# Antibody substitutions at an interface with lumazine synthase

The starting design is an antibody Fv set against a largely helical surface of 6,7-dimethyl-8-ribityllumazine synthase from Akkermansiaceae. All structures and outcomes described here are computed predictions, not assay measurements. Residues are numbered sequentially along each chain, not by an antibody convention.

Target sequence: MSSARITIVASRYNEQYTDALIENCIQELDIIMPGTRIEIVRVPGAYEVPVAVKRSIVLADKQPRVVIALGVIIKGSTDHADLIGASVTHSLQQIALDTLVPVIHEVILVNDEKQAFARCIGSALNRGREAARAATAMLELIEQPK

Starting design: VH: QVQLVQSGAEVKKPGSSVKVSCKASGYDVLLAFIHWVRQAPGQGLEWIGYIDALAGVTEYNQKFKDKATITADESTNTAYMELSSLRSEDTAVYYCAREVLQALYWGQGTLVTVSS VL: DIQMTQSPSTLSASVGDRVTITCSASSSVYSVHWYQQKPGKAPKLLIYTTDKLESGVPARFSGSGSGTEFTLTISSLQPDDFATYYCHQSRNGPSTFGQGTKVEVK

Folding the sequences together gives this model.
């Protein structure tokens, strides 16, 4: 059996923070599950994440066992960020339910750069490392013999 | 342009302490990890620790846990490292460094000389 | 703690030589960073995240590797490249440096 395959789909917008999410996620996966095959797909922004997740599952030659969705939305003066966050959340859940491939949702919505730092870069509340742990837990679940 | 400016060289007696400053410019000290690294004369680089000032978290190399104290002051946008119970073996250049994607961008260094 | 071991410790080379420096980690690391240091100066970042060239660094520098083995390569050594080179790993935990590789005139 080939090693487990995890696909990370990550937006580029707010690249300082999204790059850090990816780095922390990959480093944690290397600690918890060394030797796991990791594929990285980059998209322009958070809104493009769901279509890339679905393509990675449905159109892949080898379907990933788990997909991790990463992104950073920093709220502006309007509700546009909230609308994008809600759309992404609903779409990712629907993709997971339709395909039975777990999708770890860490396309995060934060109020400002201090929250972005704390969630993406900081040592205490790092969502990249949490995404890795969640992906590992789901991989263990779906690979259990029945 | 230099973004981390450290305090000047120090000459200290054994048993005393020293506090080295590292002033950040062009960014908020709360929005960066600030590392401290030492280099004894003719020797390599040795990591001391870092501060995540926004979270109030410090981490230290076990070797320096009882020797070094790293702090930050948001109001002056400055990080500090204090070394206690100085010995001649603590003679070194001490660097602060800002972390970006786990790589380091260095201050100019501060020579601390410990001699009787 | 992850120990980083560089090889060689000292390297004698001539202008135009291809120089290869190896960094070996005691256990698997995600990536390494490479610094150049000249006497009396602070270290300067050359390569970050294993293979990404820092802005302003000449294209003759390159990095590669994964797992426990990483390499810095200078494709054609120039006079400005005689210096000491350090590899560095930084994880959630103690950051560590290789002991350094001095590249000196043959």
């Amino acid at each position: 059996m080939s090693s487990a395959r995890i696909t990370i789909v990550a937006s580029r917008y707010n690249e300082q923070y999204t790059d850090a999410l990816i780095e922390n996620c990959i480093q944690e996966l290397d600690i918890i599950m060394p030797g796991t095959r990791i594929e990285i797909v980059r998209v322009p922004g958070a809104y493009e994440v769901p279509v890339a997740v679905k393509r990675s599952i449905v159109l892949a030659d080898k379907q990933p066992r788990v997909v991790i969705a990463l992104g950073v939305i920093i709220k502006g003066s309007t509700d546009h960020a909230d609308l994008i966050g809600a759309s992404v959340t609903h779409s990712l859940q629907q993709i997971a339910l339709d395909t039975l491939v777990p999708v770890i949702h860490e396309v995060i919505l934060v109020n400002d750069e201090k929250q972005a730092f704390a969630r993406c870069i900081g040592s205490a509340l790092n969502r990249g490392r949490e995404a890795a742990r969640a992906a590992t837990a789901m991989l263990e679940l779906i690979e259990q013999p029945k | 342009q230099v973004q981390l400016v450290q305090s000047g060289a120090e000459v200290k007696k054994p048993g005393s302490s020293v506090k080295v400053s590292c002033k950040a410019s062009g960014y908020d000290v709360l929005l960066a990890f600030i590392h401290w690294v030492r280099q004894a004369p003719g020797q390599g680089l040795e990591w001391i620790g870092y501060i995540d000032a926004l979270a109030g978290v410090t981490e230290y190399n076990q070797k320096f846990k009882d020797k070094a104290t790293i702090t930050a002051d948001e109001s002056t946008n400055t990080a500090y490292m204090e070394l206690s119970s100085l010995r001649s073996e603590d003679t070194a250049v001490y660097y602060c460094a800002r972390e970006v994607l786990q790589a380091l961008y260095w201050g100019q260094g501060t020579l601390v000389t410990v001699s009787s | 703690d992850i120990q980083m071991t560089q090889s060689p410790s000292t390297l004698s080379a001539s202008v135009g030589d291809r120089v290869t420096i190896t960094c070996s980690a005691s256990s698997s690391v995600y990536s390494v960073h490479w610094y150049q240091q000249k006497p009396g100066k602070a270290p300067k970042l050359l390569i970050y995240t294993t293979d990404k060239l820092e802005s302003g660094v000449p294209a003759r520098f390159s990095g590669s590797g994964s797992g426990t083995e990483f390499t810095l390569t200078i494709s054609s050594l120039q006079p400005d490249d005689f210096a000491t080179y350090y590899c560095h790993q930084s994880r959630n935990g103690p950051s560590t440096f290789g002991q350094g590789t001095k590249v000196e005139v043959k």

Heavy-chain CDR-H1 and CDR-H2 cover the target's Glu113, Lys114, Phe117 and the stretch from Ile121 to Ser123, while framework Glu74 forms a salt bridge with target Lys114. CDR-H3 and the light chain lie along the target helix running from Asp19 to Ile31, with CDR-L3 also reaching target Arg129. Each round modifies the parent, meaning the best design so far.

## The heavy-chain patch and neighboring loops

Round 1 combines heavy-chain Phe33→Ala + light-chain Tyr30→Arg + light-chain Ser90→Gly. In the parent, Phe33 rests on target Phe117, Ile121, Gly122 and Ser123, Tyr30 lies against target Glu23, Ile26 and Gln27, and Ser90 grazes target Gln27. Predicted affinity falls sharply, and the variant cannot be placed reliably. Removing aromatic surface from both chains may be the cause, but the substitutions cannot be judged separately.

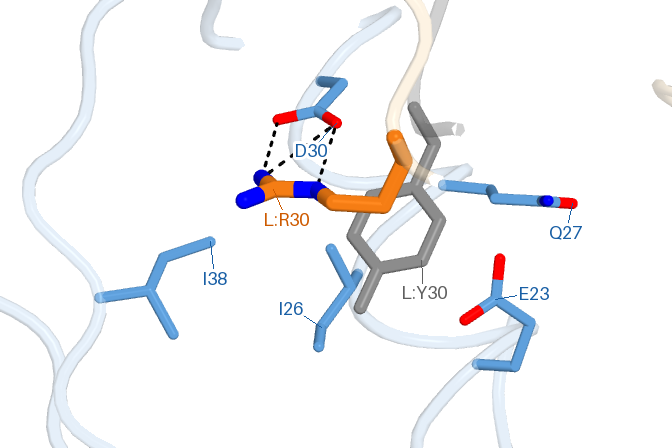
Light-chain Tyr30→Arg near target Glu23, Ile26, Gln27 and Asp30, with the old side chain in gray, the new one in orange and target residues in blue. These views use one predicted model apiece and draw its polar contacts as dashes; the text goes by what most predictions agree on, which may be fewer bonds.

Round 2 tests heavy-chain Asp52→Gly alone. The aspartate hydrogen-bonds to both the backbone and side chain of target Ser123. The variant is a far poorer predicted binder, with no dependable pose. Glycine has no side chain to accept these bonds, which suggests that the carboxylate anchors CDR-H2 to the target loop.

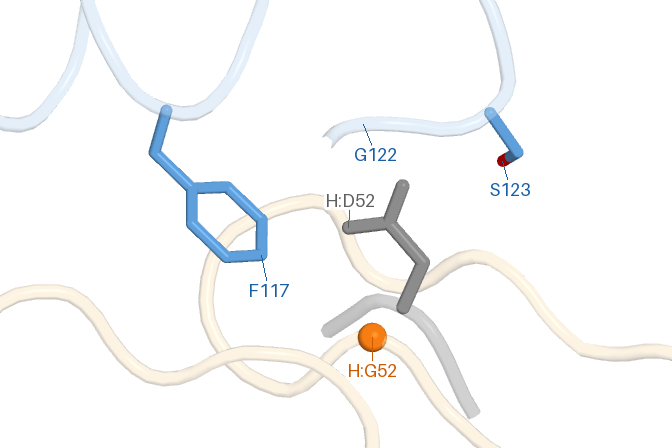
Heavy-chain Asp52→Gly, overlaid on the parent's pose, beside target Phe117, Gly122 and Ser123.

Round 3 introduces heavy-chain Leu54→Trp + heavy-chain Gln102→Thr + light-chain Tyr30→Ile. Leu54 contacts target Lys114 and Phe117, Gln102 hydrogen-bonds to target Gln27, and Tyr30 covers the adjoining helix surface. The set is predicted to be strongly deleterious, and its placement is uncertain. Tryptophan may crowd its site, or the shorter residues may fall short of the helix.

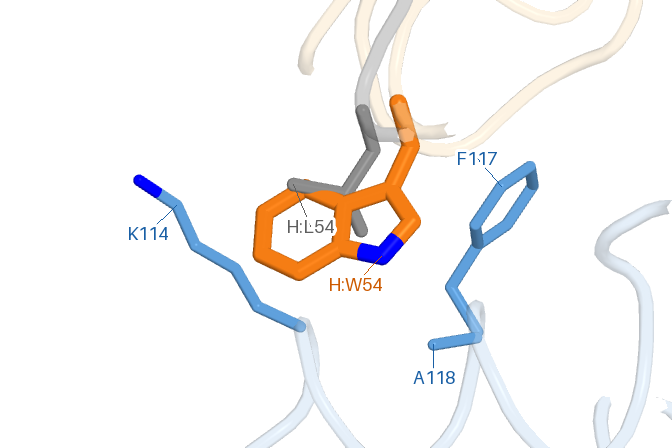
Heavy-chain Leu54→Trp beside target Lys114, Phe117 and Ala118.

In round 4, heavy-chain Leu30→Gly replaces a residue that only brushes target Lys114 and Phe117. The modelled interface deteriorates. Gly30 keeps marginal contact with Phe117 alone. So small a contact change explains little, although glycine might also loosen CDR-H1.

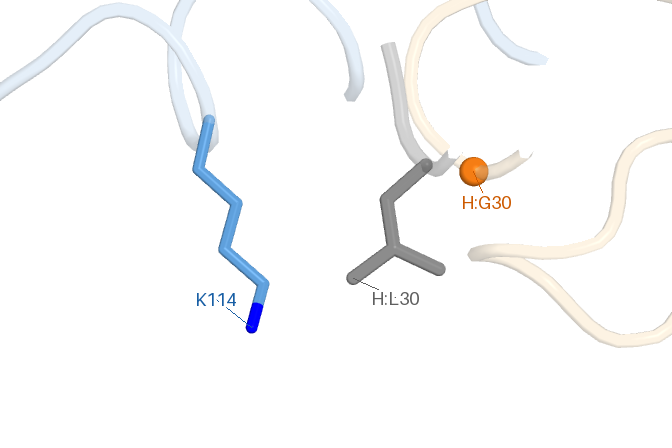
Heavy-chain Leu30→Gly near target Lys114.

Round 5 pairs heavy-chain Asp52→Val + light-chain Asn92→Lys, altering the partners of target Ser123 and Arg129, respectively. Predicted affinity falls steeply, and no trustworthy pose emerges. Valine cannot supply the aspartate's hydrogen bonds, consistent with round 2, and lysine may add repulsion near Arg129.

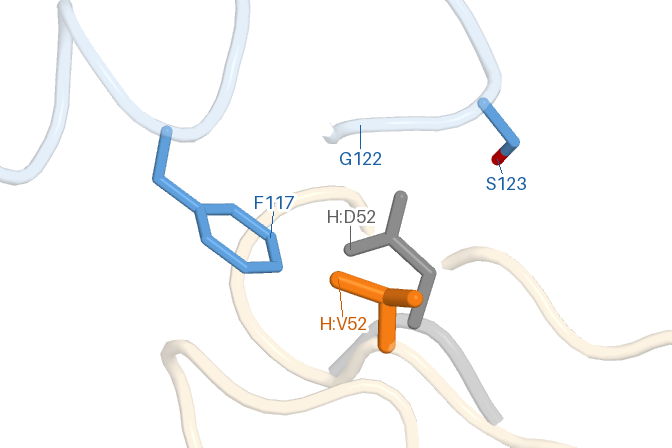
Heavy-chain Asp52→Val, superimposed on the parent's pose, with target Phe117, Gly122 and Ser123.

## The helix face from Glu23 to Ile31

Round 6 makes light-chain Ser31→Arg + Asn92→Phe + Pro94→Arg. Asn92 touches target Arg129, whereas Ser31 and Pro94 have no persistent target contact. The variant is a better predicted binder and becomes the parent. Arg31 lies against target Glu23 and forms a salt bridge with it. Phe92 spreads over target Asn24, Gln27, Glu28, Ile31 and Arg129, and its backbone hydrogen-bonds to Gln27. Arg94 makes no lasting contact. Charge pairing and broader packing plausibly contribute, though their shares are unresolved.

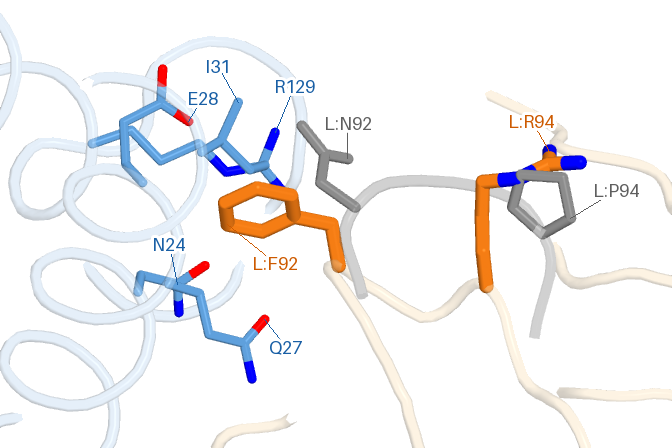
Light-chain Asn92→Phe + Pro94→Arg, with target Asn24, Gln27, Glu28, Ile31 and Arg129.

Round 7 applies light-chain Arg31→Asn to the residue paired with target Glu23. This is predicted to be highly deleterious, leaving no reliable pose. The short, neutral amide cannot form a salt bridge, supporting a role for the arginine's charge and reach. That is probably not the whole explanation, since the starting design adopts a pose with serine here.

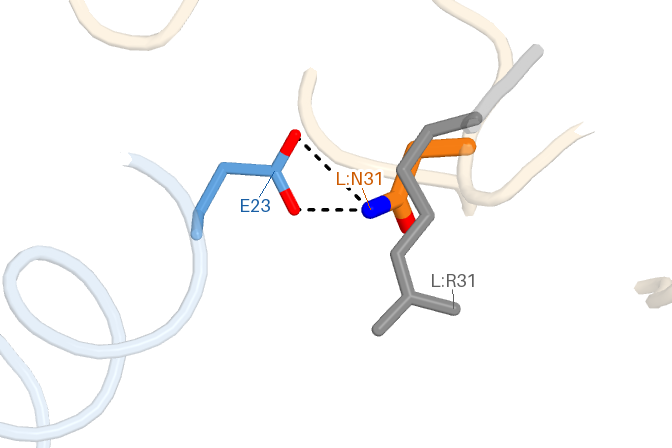
Light-chain Arg31→Asn opposite target Glu23.

Round 8 combines heavy-chain Gln102→Phe + light-chain Phe92→Tyr. Gln102 hydrogen-bonds to target Gln27, and Phe92 covers the patch around target Glu28 and Ile31. The modelled interface improves, and both substitutions are carried forward. Phe102 trades the hydrogen bond for packing against target Glu23 and Gln27. Tyr92 keeps most of the ring's contacts and adds hydrogen bonds to the side chain and backbone of target Glu28, while light-chain Tyr30 gains contact with target Asp30. The added hydroxyl, the new ring or both may be responsible.

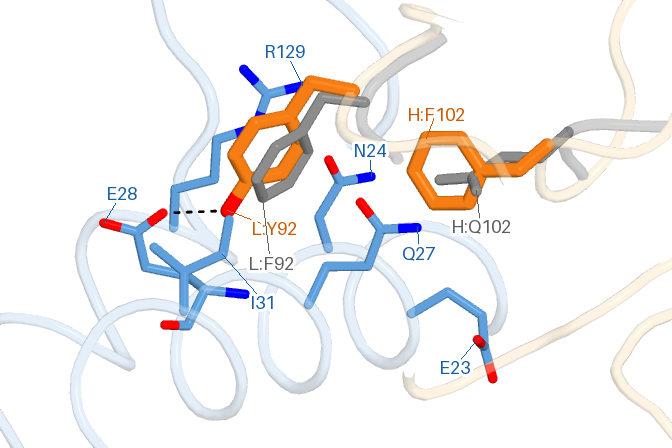
Light-chain Phe92→Tyr + heavy-chain Gln102→Phe, with target Glu23, Asn24, Gln27, Glu28, Ile31 and Arg129.

Round 9 tests heavy-chain Tyr50→Phe + light-chain Arg91→His. Tyr50 skims target Ser123, while Arg91 touches target Ile31 and, in this parent, forms a salt bridge with target Asp30. Predicted affinity falls. Phe50 has no consistent contact, and His91 keeps Ile31 but loses the salt bridge. Histidine's shorter, mostly uncharged side chain is a likely cause, though the missing tyrosine hydroxyl may contribute.

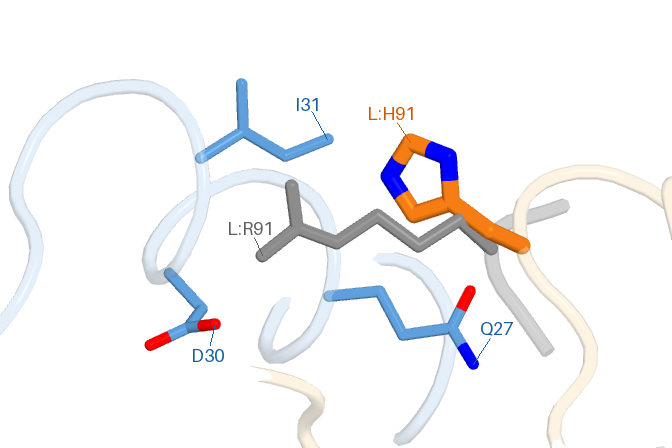
Light-chain Arg91→His beside target Gln27, Asp30 and Ile31.

Round 10 introduces light-chain Arg31→Tyr + Arg91→His + Tyr92→Leu, at the residues bonded to target Glu23, Asp30 and Glu28, respectively. The result is a much poorer predicted binder. Both salt bridges disappear, and Leu92 retains some packing but no longer engages Glu28. Heavy-chain Leu101 also loses target Asp19 and Ala20. New packing elsewhere apparently cannot replace the polar interactions with these acidic residues.

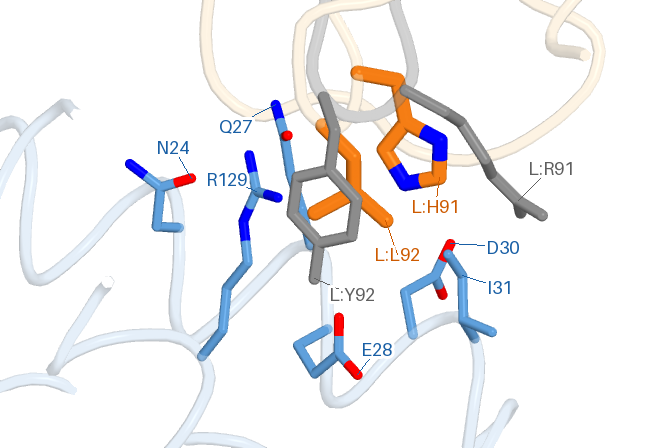
Light-chain Tyr92→Leu + Arg91→His, with target Gln27, Glu28, Asp30, Ile31 and Arg129.

## CDR-H1 and the surrounding contacts

Round 11 pairs heavy-chain Leu31→Asn + light-chain Tyr92→Val. Leu31 sits against target Lys114 and Phe117, and Tyr92 spans target Gln27, Glu28, Ile31 and Arg129. The modelled interface deteriorates markedly. Asn31 only grazes the leucine's partners, and Val92 keeps just the backbone hydrogen bond to Gln27. Reduced packing at either site could account for this.

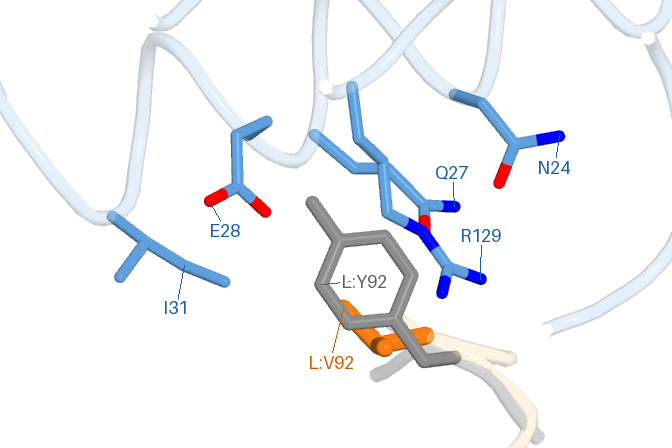
Light-chain Tyr92→Val near target Gln27, Glu28, Ile31 and Arg129.

Round 12 makes heavy-chain Phe33→Ile, replacing the ring that contacts target Phe117, Ile121, Gly122 and Ser123. Predicted affinity rises, and this variant becomes the parent. Ile33 packs against Ile121 alone. Light-chain Arg31 regains packing with target Glu23, and light-chain Tyr92 loses its packing with target Gln27. The contacts do not readily explain the gain, but a compact hydrophobic side chain may fit this loop more comfortably.

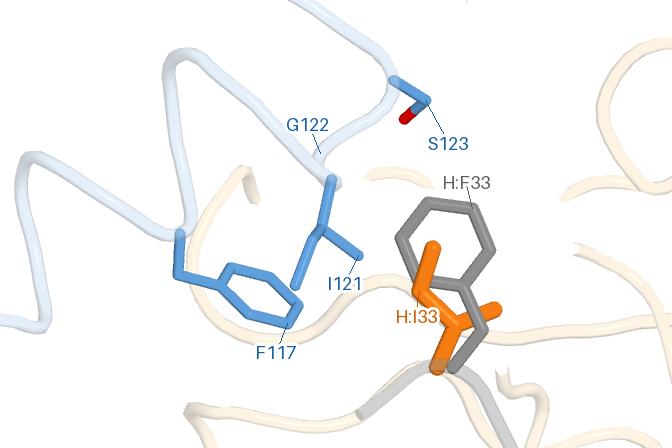
Heavy-chain Phe33→Ile beside target Phe117, Ile121, Gly122 and Ser123.

Round 13 combines heavy-chain Asp52→Thr + Leu101→Ser + Phe102→Met. Asp52 bonds to target Ser123, Leu101 covers target Asp19 and Ala20, and Phe102 lies on target Glu23, Asn24 and Gln27. The combination is predicted to be severely deleterious, with no well-defined pose. As with the other Asp52 replacements, losing the carboxylate may suffice, so the CDR-H3 substitutions remain hard to assess.

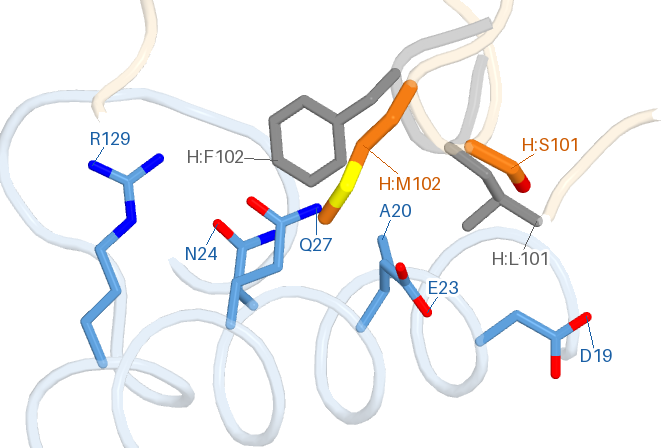
Heavy-chain Phe102→Met + Leu101→Ser, overlaid on the parent's pose, with target Asp19, Ala20, Glu23, Asn24 and Gln27.

Round 14 tests heavy-chain Leu31→Phe + light-chain Tyr92→Gly. Leu31 contacts target Lys114 and Phe117, while Tyr92 hydrogen-bonds to target Glu28 and rests on it, Ile31 and Arg129. Predicted affinity falls substantially. Phe31 preserves the leucine's contacts, but Gly92 makes only glancing contact with target Gln27 and Ile31. Loss of the tyrosine seems the likelier cause, and new hydrogen bonds from light-chain Arg31 and Arg91 do not compensate.

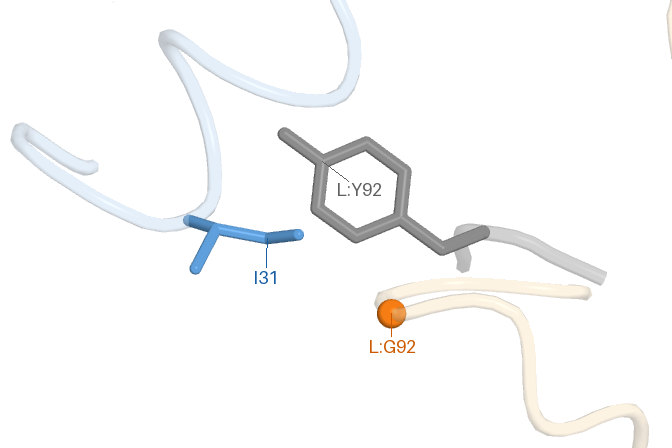
Light-chain Tyr92→Gly near target Ile31, with the parent laid onto the variant's pose.

## The resulting interface

The best design is that of round 12, a far better predicted binder than the start, with a confidently modelled interface. It carries heavy-chain Phe33→Ile + Gln102→Phe and light-chain Ser31→Arg + Asn92→Tyr + Pro94→Arg.

Final design: VH: QVQLVQSGAEVKKPGSSVKVSCKASGYDVLLAIIHWVRQAPGQGLEWIGYIDALAGVTEYNQKFKDKATITADESTNTAYMELSSLRSEDTAVYYCAREVLFALYWGQGTLVTVSS VL: DIQMTQSPSTLSASVGDRVTITCSASSSVYRVHWYQQKPGKAPKLLIYTTDKLESGVPARFSGSGSGTEFTLTISSLQPDDFATYYCHQSRYGRSTFGQGTKVEVK

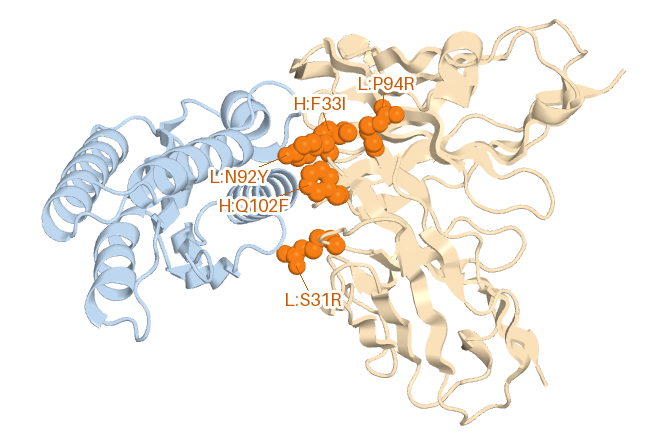
The final complex, with the target in pale blue, the binder in pale orange and side chains that differ from the start as orange spheres.

Along the target's acidic helix, the predictions favor long, positive side chains at light-chain positions 31 and 91, paired with target Glu23 and Asp30. They favor an aromatic residue at light-chain 92, with tyrosine able to cover target Ile31 and Arg129 while hydrogen-bonding to Glu28. On the heavy chain, they favor Asp52 against target Ser123 and isoleucine over phenylalanine at position 33, against target Ile121.

Heavy-chain Leu31, Leu54, Leu101 and Phe102 and light-chain Tyr30 supply the surrounding packing, though none is tested alone. The predictions argue against replacing heavy-chain Asp52, placing glycine at heavy-chain 30, removing either light-chain salt bridge, or giving up the ring at light-chain 92.